The target is elongation factor Tu from Gammaproteobacteria.

Target sequence: MSFTILAEVEVIKVEHKDCLARFASGARPTISYKGLEVSGSSFASCAINLGDVEEAFPGDKLEIEIGFLNPELHESLMYVGLEFGLYAGPWMIAKGTVSLLSNSI

Starting minibinder: GDEGTFSAIKSYIDIIKKEKNSKIIKKLLKLVDSLIKLLVEADNQELVDKSLEALEKASVTAKEELKPDFFDVMSNANLAMQQKEAQNQ

Co-folded model of the target and the binder:
Amino acid sequence: MSFTILAEVEVIKVEHKDCLARFASGARPTISYKGLEVSGSSFASCAINLGDVEEAFPGDKLEIEIGFLNPELHESLMYVGLEFGLYAGPWMIAKGTVSLLSNSI
Amino acid sequence: GDEGTFSAIKSYIDIIKKEKNSKIIKKLLKLVDSLIKLLVEADNQELVDKSLEALEKASVTAKEELKPDFFDVMSNANLAMQQKEAQNQ
């Protein structure tokens, strides 16, 4: 994955017994720019990296790096200030806003 | 094995890209969902990622009415991975 973004996210408490999502580096949430009413290329599988933070919990606000499995499909859609949700199944486990666009080595 | 599962996933995705009947596509997406979960249970992250990569590419040209079905398969795979990680803790 060569294209990444930095985003400010807030981890969301999901009050559902089947939501076991852990918010930690290496997770593979599905990002969506249009909630569950997805269209076009408005969603993707992604990977998150919390840097030095081992795990984040509901209510936490932090900056994370997000990578994409198909970076070429998303690079032109991204801009600073773009709002999005991160999903596990039907549940939004975090919400965020893009703060920086970058290419990684 | 995992390679056979992945080969089946690729074959179904190829059919999905060519099929015009949305009901048939939805059934094929449910089969892909089940097959990806087998790769998750096998801890084969490489083949899970390749399957999701291919599925996402196929979603780009899919009918708009089917985009939620693609989202569901992709996001269900993430949920399955999260659930498997949780049982390992």
């Amino acid at each position: 994955m060569s294209f990444t973004i930095l985003a400010e996210v807030e981890v969301i408490k999901v009050e559902h017994k089947d939501c076991l999502a852990r918010f930690a580096s290496g997770a593979r949430p599905t990002i969506s720019y249009k909630g569950l009413e997805v269209s076009g290329s408005s969603f993707a599988s992604c990977a998150i990296n919390l840097g030095d933070v081992e795990e984040a919990f509901p209510g936490d606000k932090l900056e994370i790096e997000i990578g994409f499995l198909n970076p070429e499909l998303h690079e032109s859609l991204m801009y600073v200030g773009l709002e999005f949700g991160l999903y596990a199944g039907p549940w939004m486990i975090a919400k965020g806003t893009v703060s920086l666009l970058s290419n990684s080595i | 094995g995992d390679e056979g599962t992945f080969s089946a996933i690729k074959s179904y995705i190829d059919i999905i890209k060519k099929e015009k009947n949305s009901k048939i596509i939805k059934k094929l997406l449910k089969l892909v969902d089940s097959l990806i979960k087998l790769l998750v249970e096998a801890d084969n992250q490489e083949l899970v990622d390749k399957s999701l990569e291919a599925l996402e590419k196929a979603s780009v040209t899919a009918k708009e009415e089917l985009k939620p079905d693609f989202f569901d398969v992709m996001s269900n795979a993430n949920l399955a991975m999260q659930q498997k990680e949780a049982q390992n803790q």

Nothing here was measured in a lab: all structures and binding effects are computational predictions.

Round 1 combined three binder mutations, K to N at position 57, V to F at position 60 and N to E at position 78, and they sharply weakened predicted binding. In the binder's third helix, K57 had rested on target N70 and V60 on target L73. In its fourth, N78 had hydrogen-bonded to the backbone of target R28 and Y87. Glutamate cannot donate such bonds, and phenylalanine may have been too bulky, but with no reliable model of the complex, the cause stayed open.

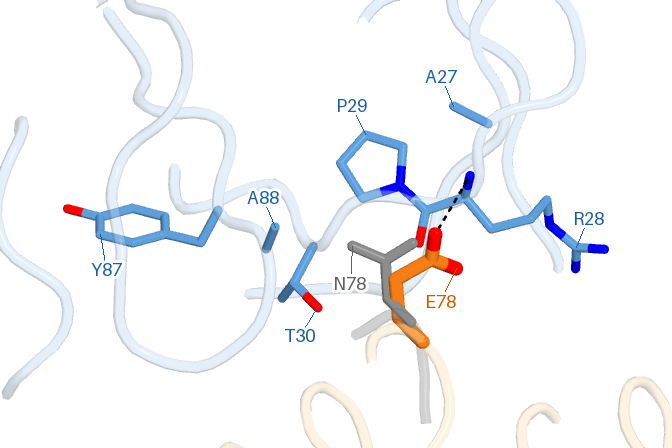
N to E at binder position 78 near target R28, P29 and Y87, with the old side chain in gray, the new one in orange and target residues in blue. Here and below, any dashes link polar atoms that lie close in one sampled model; a bond that most other predictions lack is treated as absent in the text.

Round 2 tried K to D at position 23 and Q to Y at position 82, with no real consequence for predicted complex formation. Position 23, in the second helix, made no lasting target contact either way. In the fourth helix, Q82 had touched target A21, and the tyrosine ring also reached A27, A88 and I93. Binder M74 meanwhile lost contact with target A44 and S45, perhaps offsetting that gain.

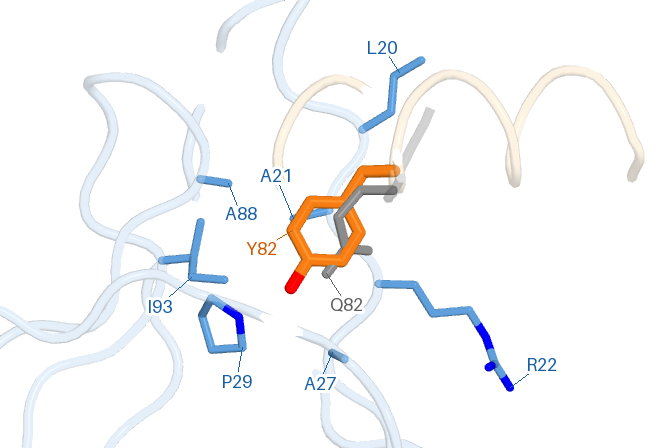
Q to Y at binder position 82, with target A21, A27, A88 and I93.

With S to F at position 75 and Q to E at position 89, the round 3 binder fell far short of the current lead in the predictions. Binder S75 had sat close against target G89, hydrogen-bonding to its backbone, while the binder's terminal Q89 had leaned on target R22. No dependable complex emerged. A ring crowding the tight spot at 75 is a plausible cause, though neither mutation was tested alone.

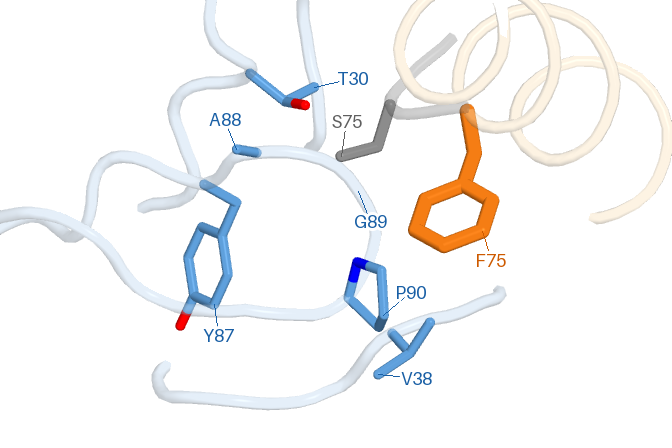
S to F at binder position 75, with target T30, A88 and G89.

With Q to E at position 82, the round 4 binder was predicted to grip the target about as well as the current lead. The glutamate kept the contact with target A21 and added a hydrogen bond to the backbone of target R22. Binder E85, however, lost its salt bridge to that same arginine, so one polar interaction seems to have replaced another.

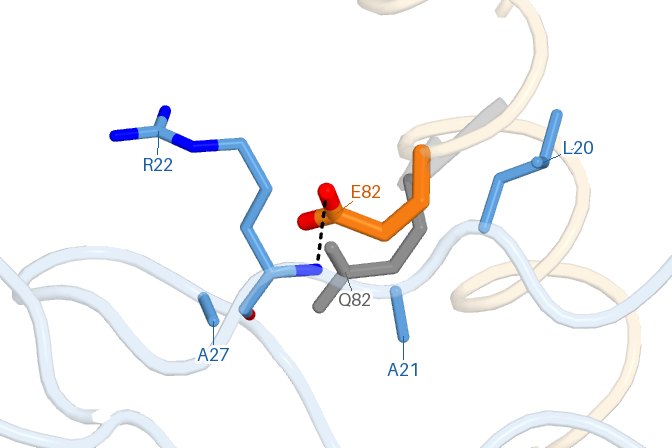
Q to E at binder position 82, with target A21 and R22.

In round 5, E to A at position 53, E to A at position 56 and A to G at position 86 made for a much worse predicted binder, with no trustworthy pose. E53 had made a backbone hydrogen bond to target N70. E56 had packed on target A44 and N70 and bonded to H74 and the S45 backbone, polar links that an alanine side chain cannot supply. A86 had only grazed target L20, but glycine can loosen a helix, so it may have contributed too.

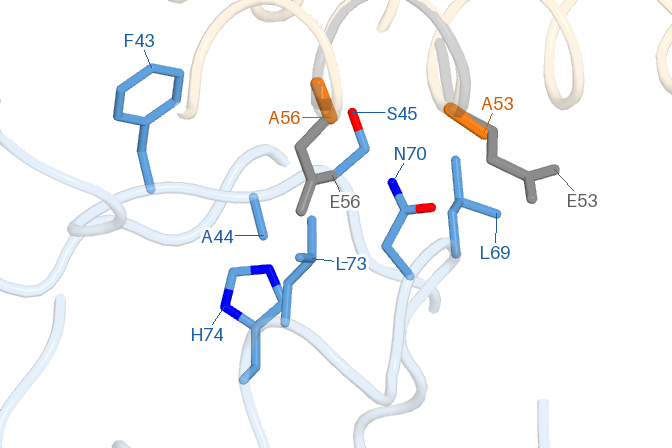
E to A at binder positions 53 and 56, laid onto the earlier pose, with target S45, N70 and H74.

Round 6 changed K to H at position 57, which left predicted binding essentially as it was. The lysine had packed on target N70, whereas histidine only brushed N70, E72 and L73. That suggested the lysine's contact contributed little.

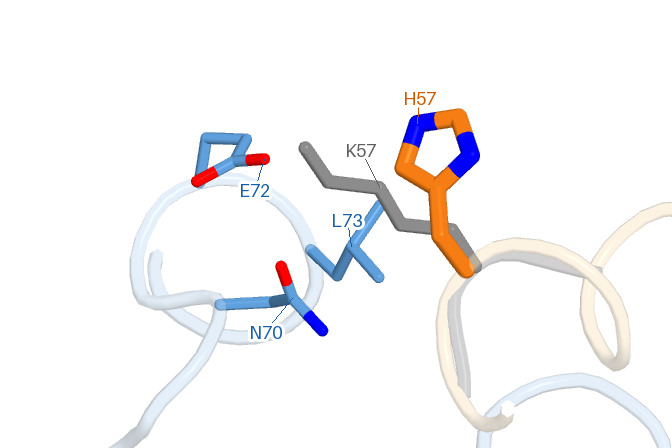
K to H at binder position 57, with target N70, E72 and L73.

Round 7 brought together K to D at position 23, E to Q at position 53 and Q to F at position 82, and the result was a gain in predicted binding. D23 made no steady target contact. Q53 kept the backbone bond to target N70, packed on L69 and added hydrogen bonds to N70 and the L69 backbone, plausibly because an amide can donate as well as accept. F82 spread from target A21 across A27, R28, P29, A88 and I93, a largely nonpolar patch that suits an aromatic ring. Binder Q45 also settled on target R28. The credit could not be divided, and all three mutations went into the new lead.

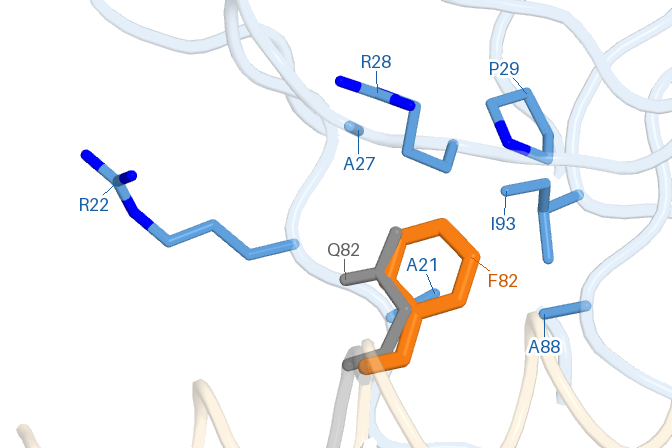
Q to F at binder position 82, with target A21, A27, P29, A88 and I93.

With N to Y at position 78, the round 8 design roughly matched the current lead in predicted binding. In that lead, N78 hydrogen-bonded to target T30 and the backbone of R28 and P29. Tyrosine gave up those bonds and packed on A27, R28, P29 and A88, while binder F82 lost its contact with A27. The added packing may have just repaid the lost bonds.

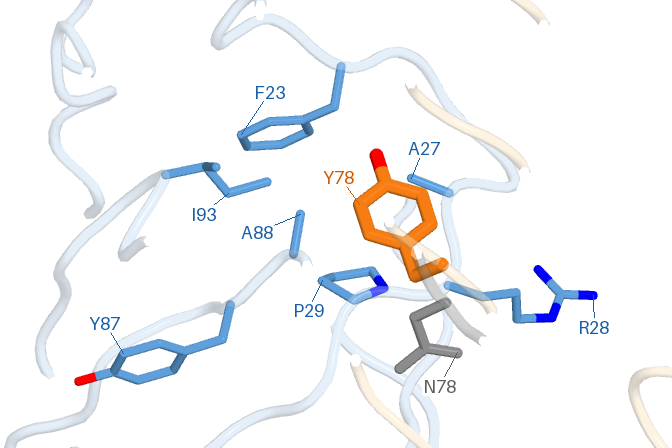
N to Y at binder position 78, with target A27, R28, P29 and A88.

Given N to Q at position 78 and F to L at position 82, the round 9 binder had a far poorer modelled grip. Q78 still made hydrogen bonds, to target T30 and the backbone of R28, Y87 and G89. L82, though, kept only A21 from the patch the ring had covered. Farther off, binder K67 and F70 came away from target F43, and binder F71 from target L36. Lost packing is a likely explanation, although the longer side chain at 78 could also have shifted the helix.

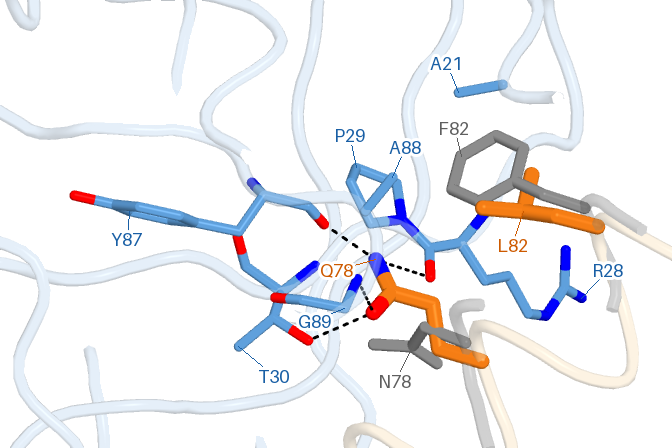
N to Q at binder position 78 and F to L at position 82, with target A21, R28, T30 and Y87.

In round 10, S to N at position 11 and N to S at position 78 made for a better predicted binder. Position 11, in the first helix, had no stable target contact before or after. S78 kept only the hydrogen bond to the target R28 backbone, and binder Q53, E56 and E64 lost contacts too. The contacts therefore did not explain the improvement, and neither mutation was isolated. Both were carried forward.

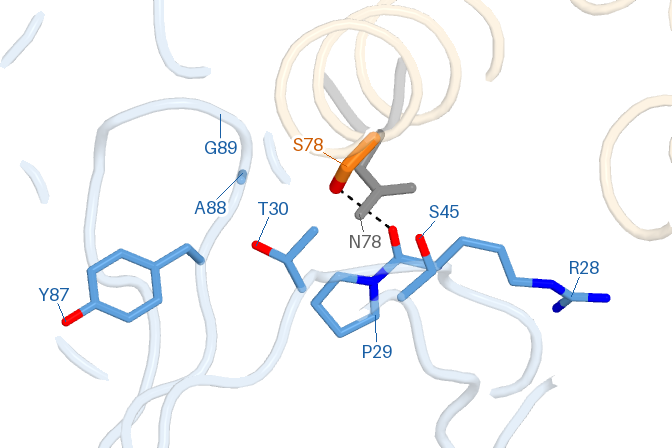
N to S at binder position 78, with target R28, P29 and T30.

Round 11 paired L to V at position 52 with E to K at position 56, greatly weakening predicted binding and leaving no convincing complex. L52 had only skimmed target S45 and L69, whereas E56 had hydrogen-bonded to target N70 and H74 and packed on N70 and L73. Lysine reverses the charge and cannot accept hydrogen bonds, which may have undone that cluster. Valine is also less comfortable in a helix than leucine.

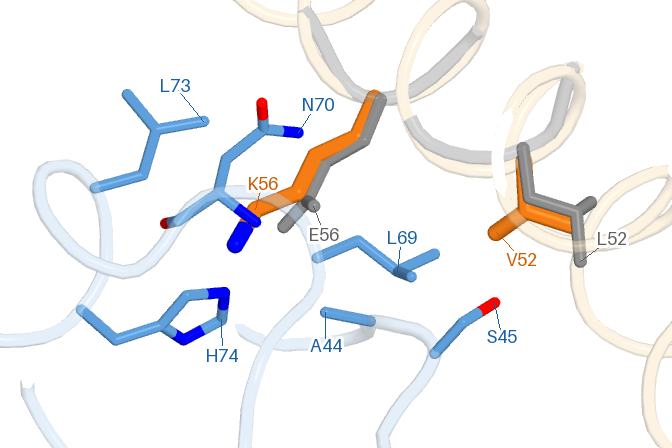
E to K at binder position 56 and L to V at position 52, laid onto the earlier pose, with target L69, N70 and H74.

Round 12 introduced F to L at position 71, M to N at position 74 and L to N at position 79, and brought a large loss in predicted binding. F71 had packed on target G40 and F43, but leucine merely grazed S42. M74's light contacts around target F43 vanished, and N79 only brushed the target W91 that L79 had packed against. The binder's third helix picked up contacts with target G40 and F43, suggesting a shifted pose. Together, the smaller or more polar side chains probably stripped too much nonpolar surface from the fourth helix.

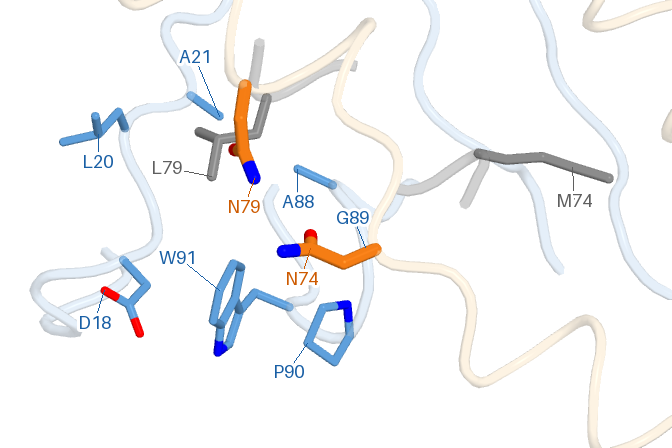
L to N at binder position 79 and M to N at position 74, with the old binder laid onto the new pose, near target A88, G89 and W91.

With L to P at position 52, the round 13 binder was predicted to badly underperform the current lead, and no reliable pose was found. The leucine had made only slight contact with target S45 and L69, so lost packing seems insufficient as a cause. More likely proline, which lacks a backbone NH, disrupted the helix that presents Q53 and E56.

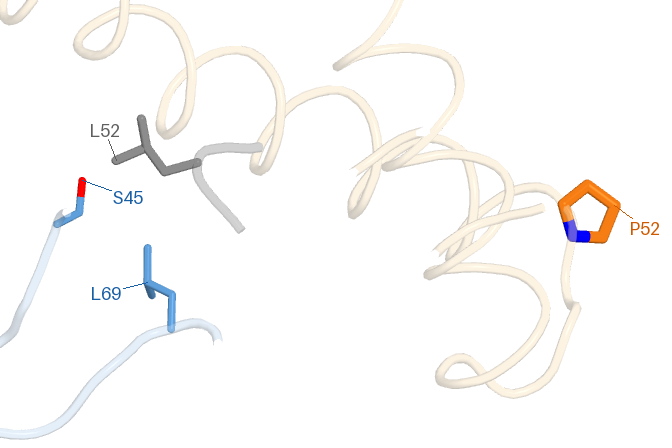
L to P at binder position 52, laid onto the earlier pose, with target S45 and L69.

Carrying E to I at position 56, F to H at position 71 and F to I at position 82, the round 14 binder was expected to hold the target far less well. It yielded no credible complex. The mutations removed the carboxylate that bonded to target N70 and H74, made the ring on target F43 more polar, and took away the ring covering target A21, A88 and I93. Any of these could have mattered.

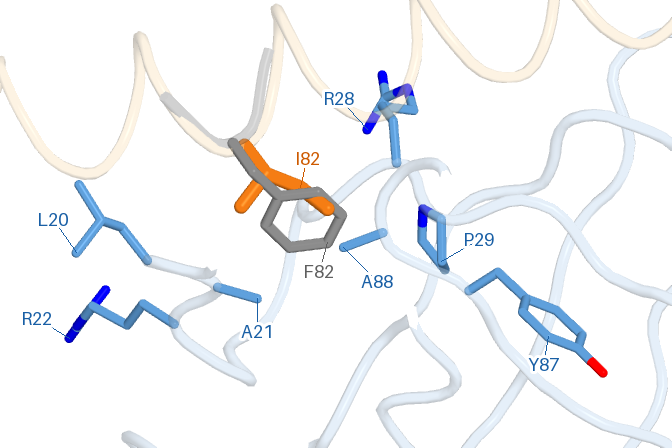
F to I at binder position 82, laid onto the earlier pose, with target A21, P29 and A88.

In round 15, K to R at position 57 and S to Y at position 78 made for a much weaker predicted binder. Yet R57 added a hydrogen bond to target N70 and a salt bridge to E72. Y78 traded serine's bond to the target R28 backbone for packing on A27, R28, P29, A88 and I93, while binder Q45 and F82 both lost R28. The two rings may have competed for one patch, but tyrosine had been tolerated in round 8, against an earlier lead, so it cannot simply take the blame.

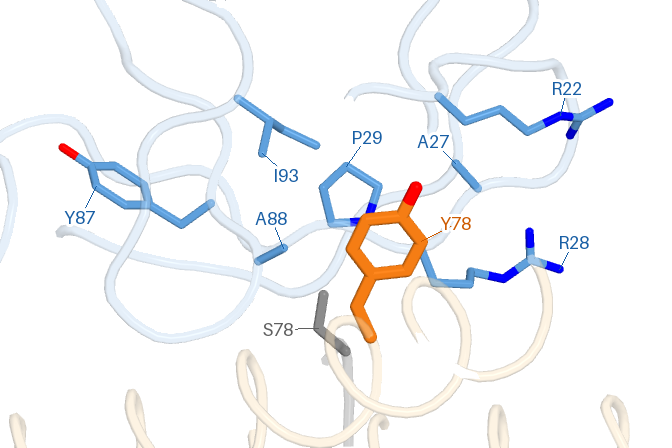
S to Y at binder position 78, with target A27, R28, P29, A88 and I93.

Round 16 tested Q to D at position 45 and F to Y at position 82, leaving predicted binding about the same. Q45 had packed on target R28, and the shorter aspartate scarcely reached it despite their opposite charges. Y82 kept target A21, A27, A88 and I93, exchanging R28 and P29 for R22. Either ring appeared able to serve this patch.

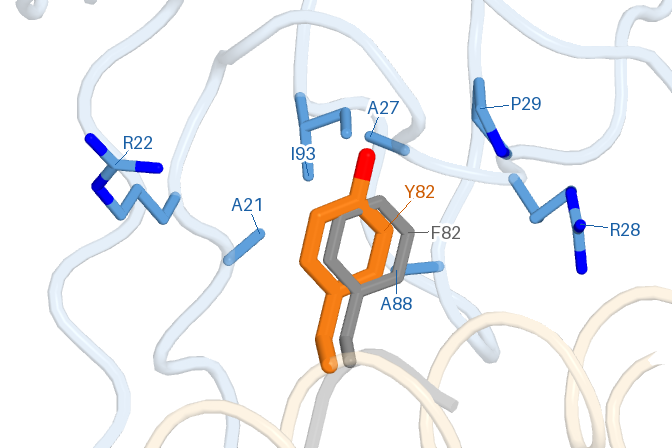
F to Y at binder position 82, with target A21, R22, A27, A88 and I93.

Round 17 changed D to N at position 69, and predicted binding improved. This fourth-helix position made no persistent target contact in either form. Elsewhere, binder Q53 regained its hydrogen bond to target N70, and binder E56 regained target A44 and the S45 backbone, while F82 lost R28. Those gains had also appeared in round 16 without benefit, so the contacts left the result unexplained. Removing a negative charge may have helped indirectly, and the mutation was kept.

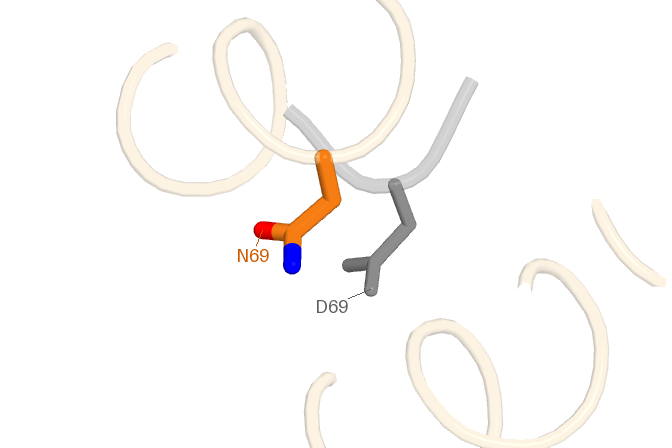
D to N at binder position 69, with no target residue close enough to be drawn.

That design was the best overall, with a confidently modelled interface and far better predicted binding than the start. It carried N11, D23, Q53, N69, S78 and F82.

Final minibinder: GDEGTFSAIKNYIDIIKKEKNSDIIKKLLKLVDSLIKLLVEADNQELVDKSLQALEKASVTAKEELKPNFFDVMSNASLAMFQKEAQNQ

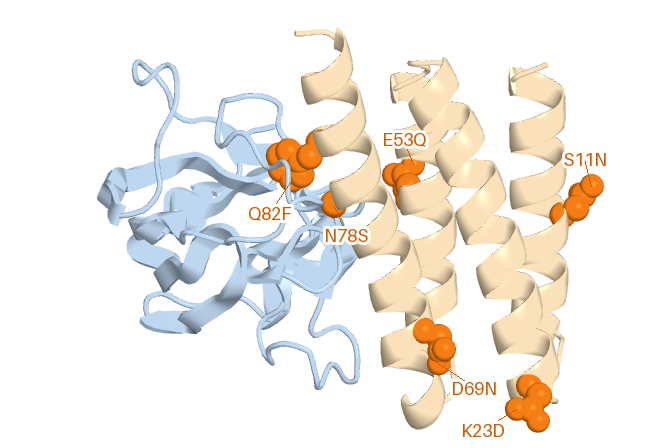
The final complex, with the target in pale blue, the binder in pale orange and side chains that differ from the start as orange spheres.

Against this target, the predictions favor a mostly polar third helix beside a more hydrophobic fourth. On the third, they favor D49 pairing with target R28, an amide at 53 for target L69 and N70, and a glutamate at 56 for target S45 and H74. Every variant that replaced E56 fared much worse, though each carried other mutations.

On the fourth helix, they favor K67, F70, F71 and M74 gathered around target F43, L79 against target W91, and E85 opposite target R22. Small hydrogen-bonding serines suit position 75, against target G89, and position 78, beside target R28 and T30. Position 82 appears best served by an aromatic ring over target A21, A27, A88 and I93, although a ring was not enough in round 2. Away from the interface, they prefer N to D at 69.

The predictions argue against proline within the third helix and, less certainly because those mutations came in groups, against bulk at 60 or 75, polar replacements at 71, 74 and 79, and trading the ring at 82 for L or I. Extra contacts alone were no guarantee of better predicted binding.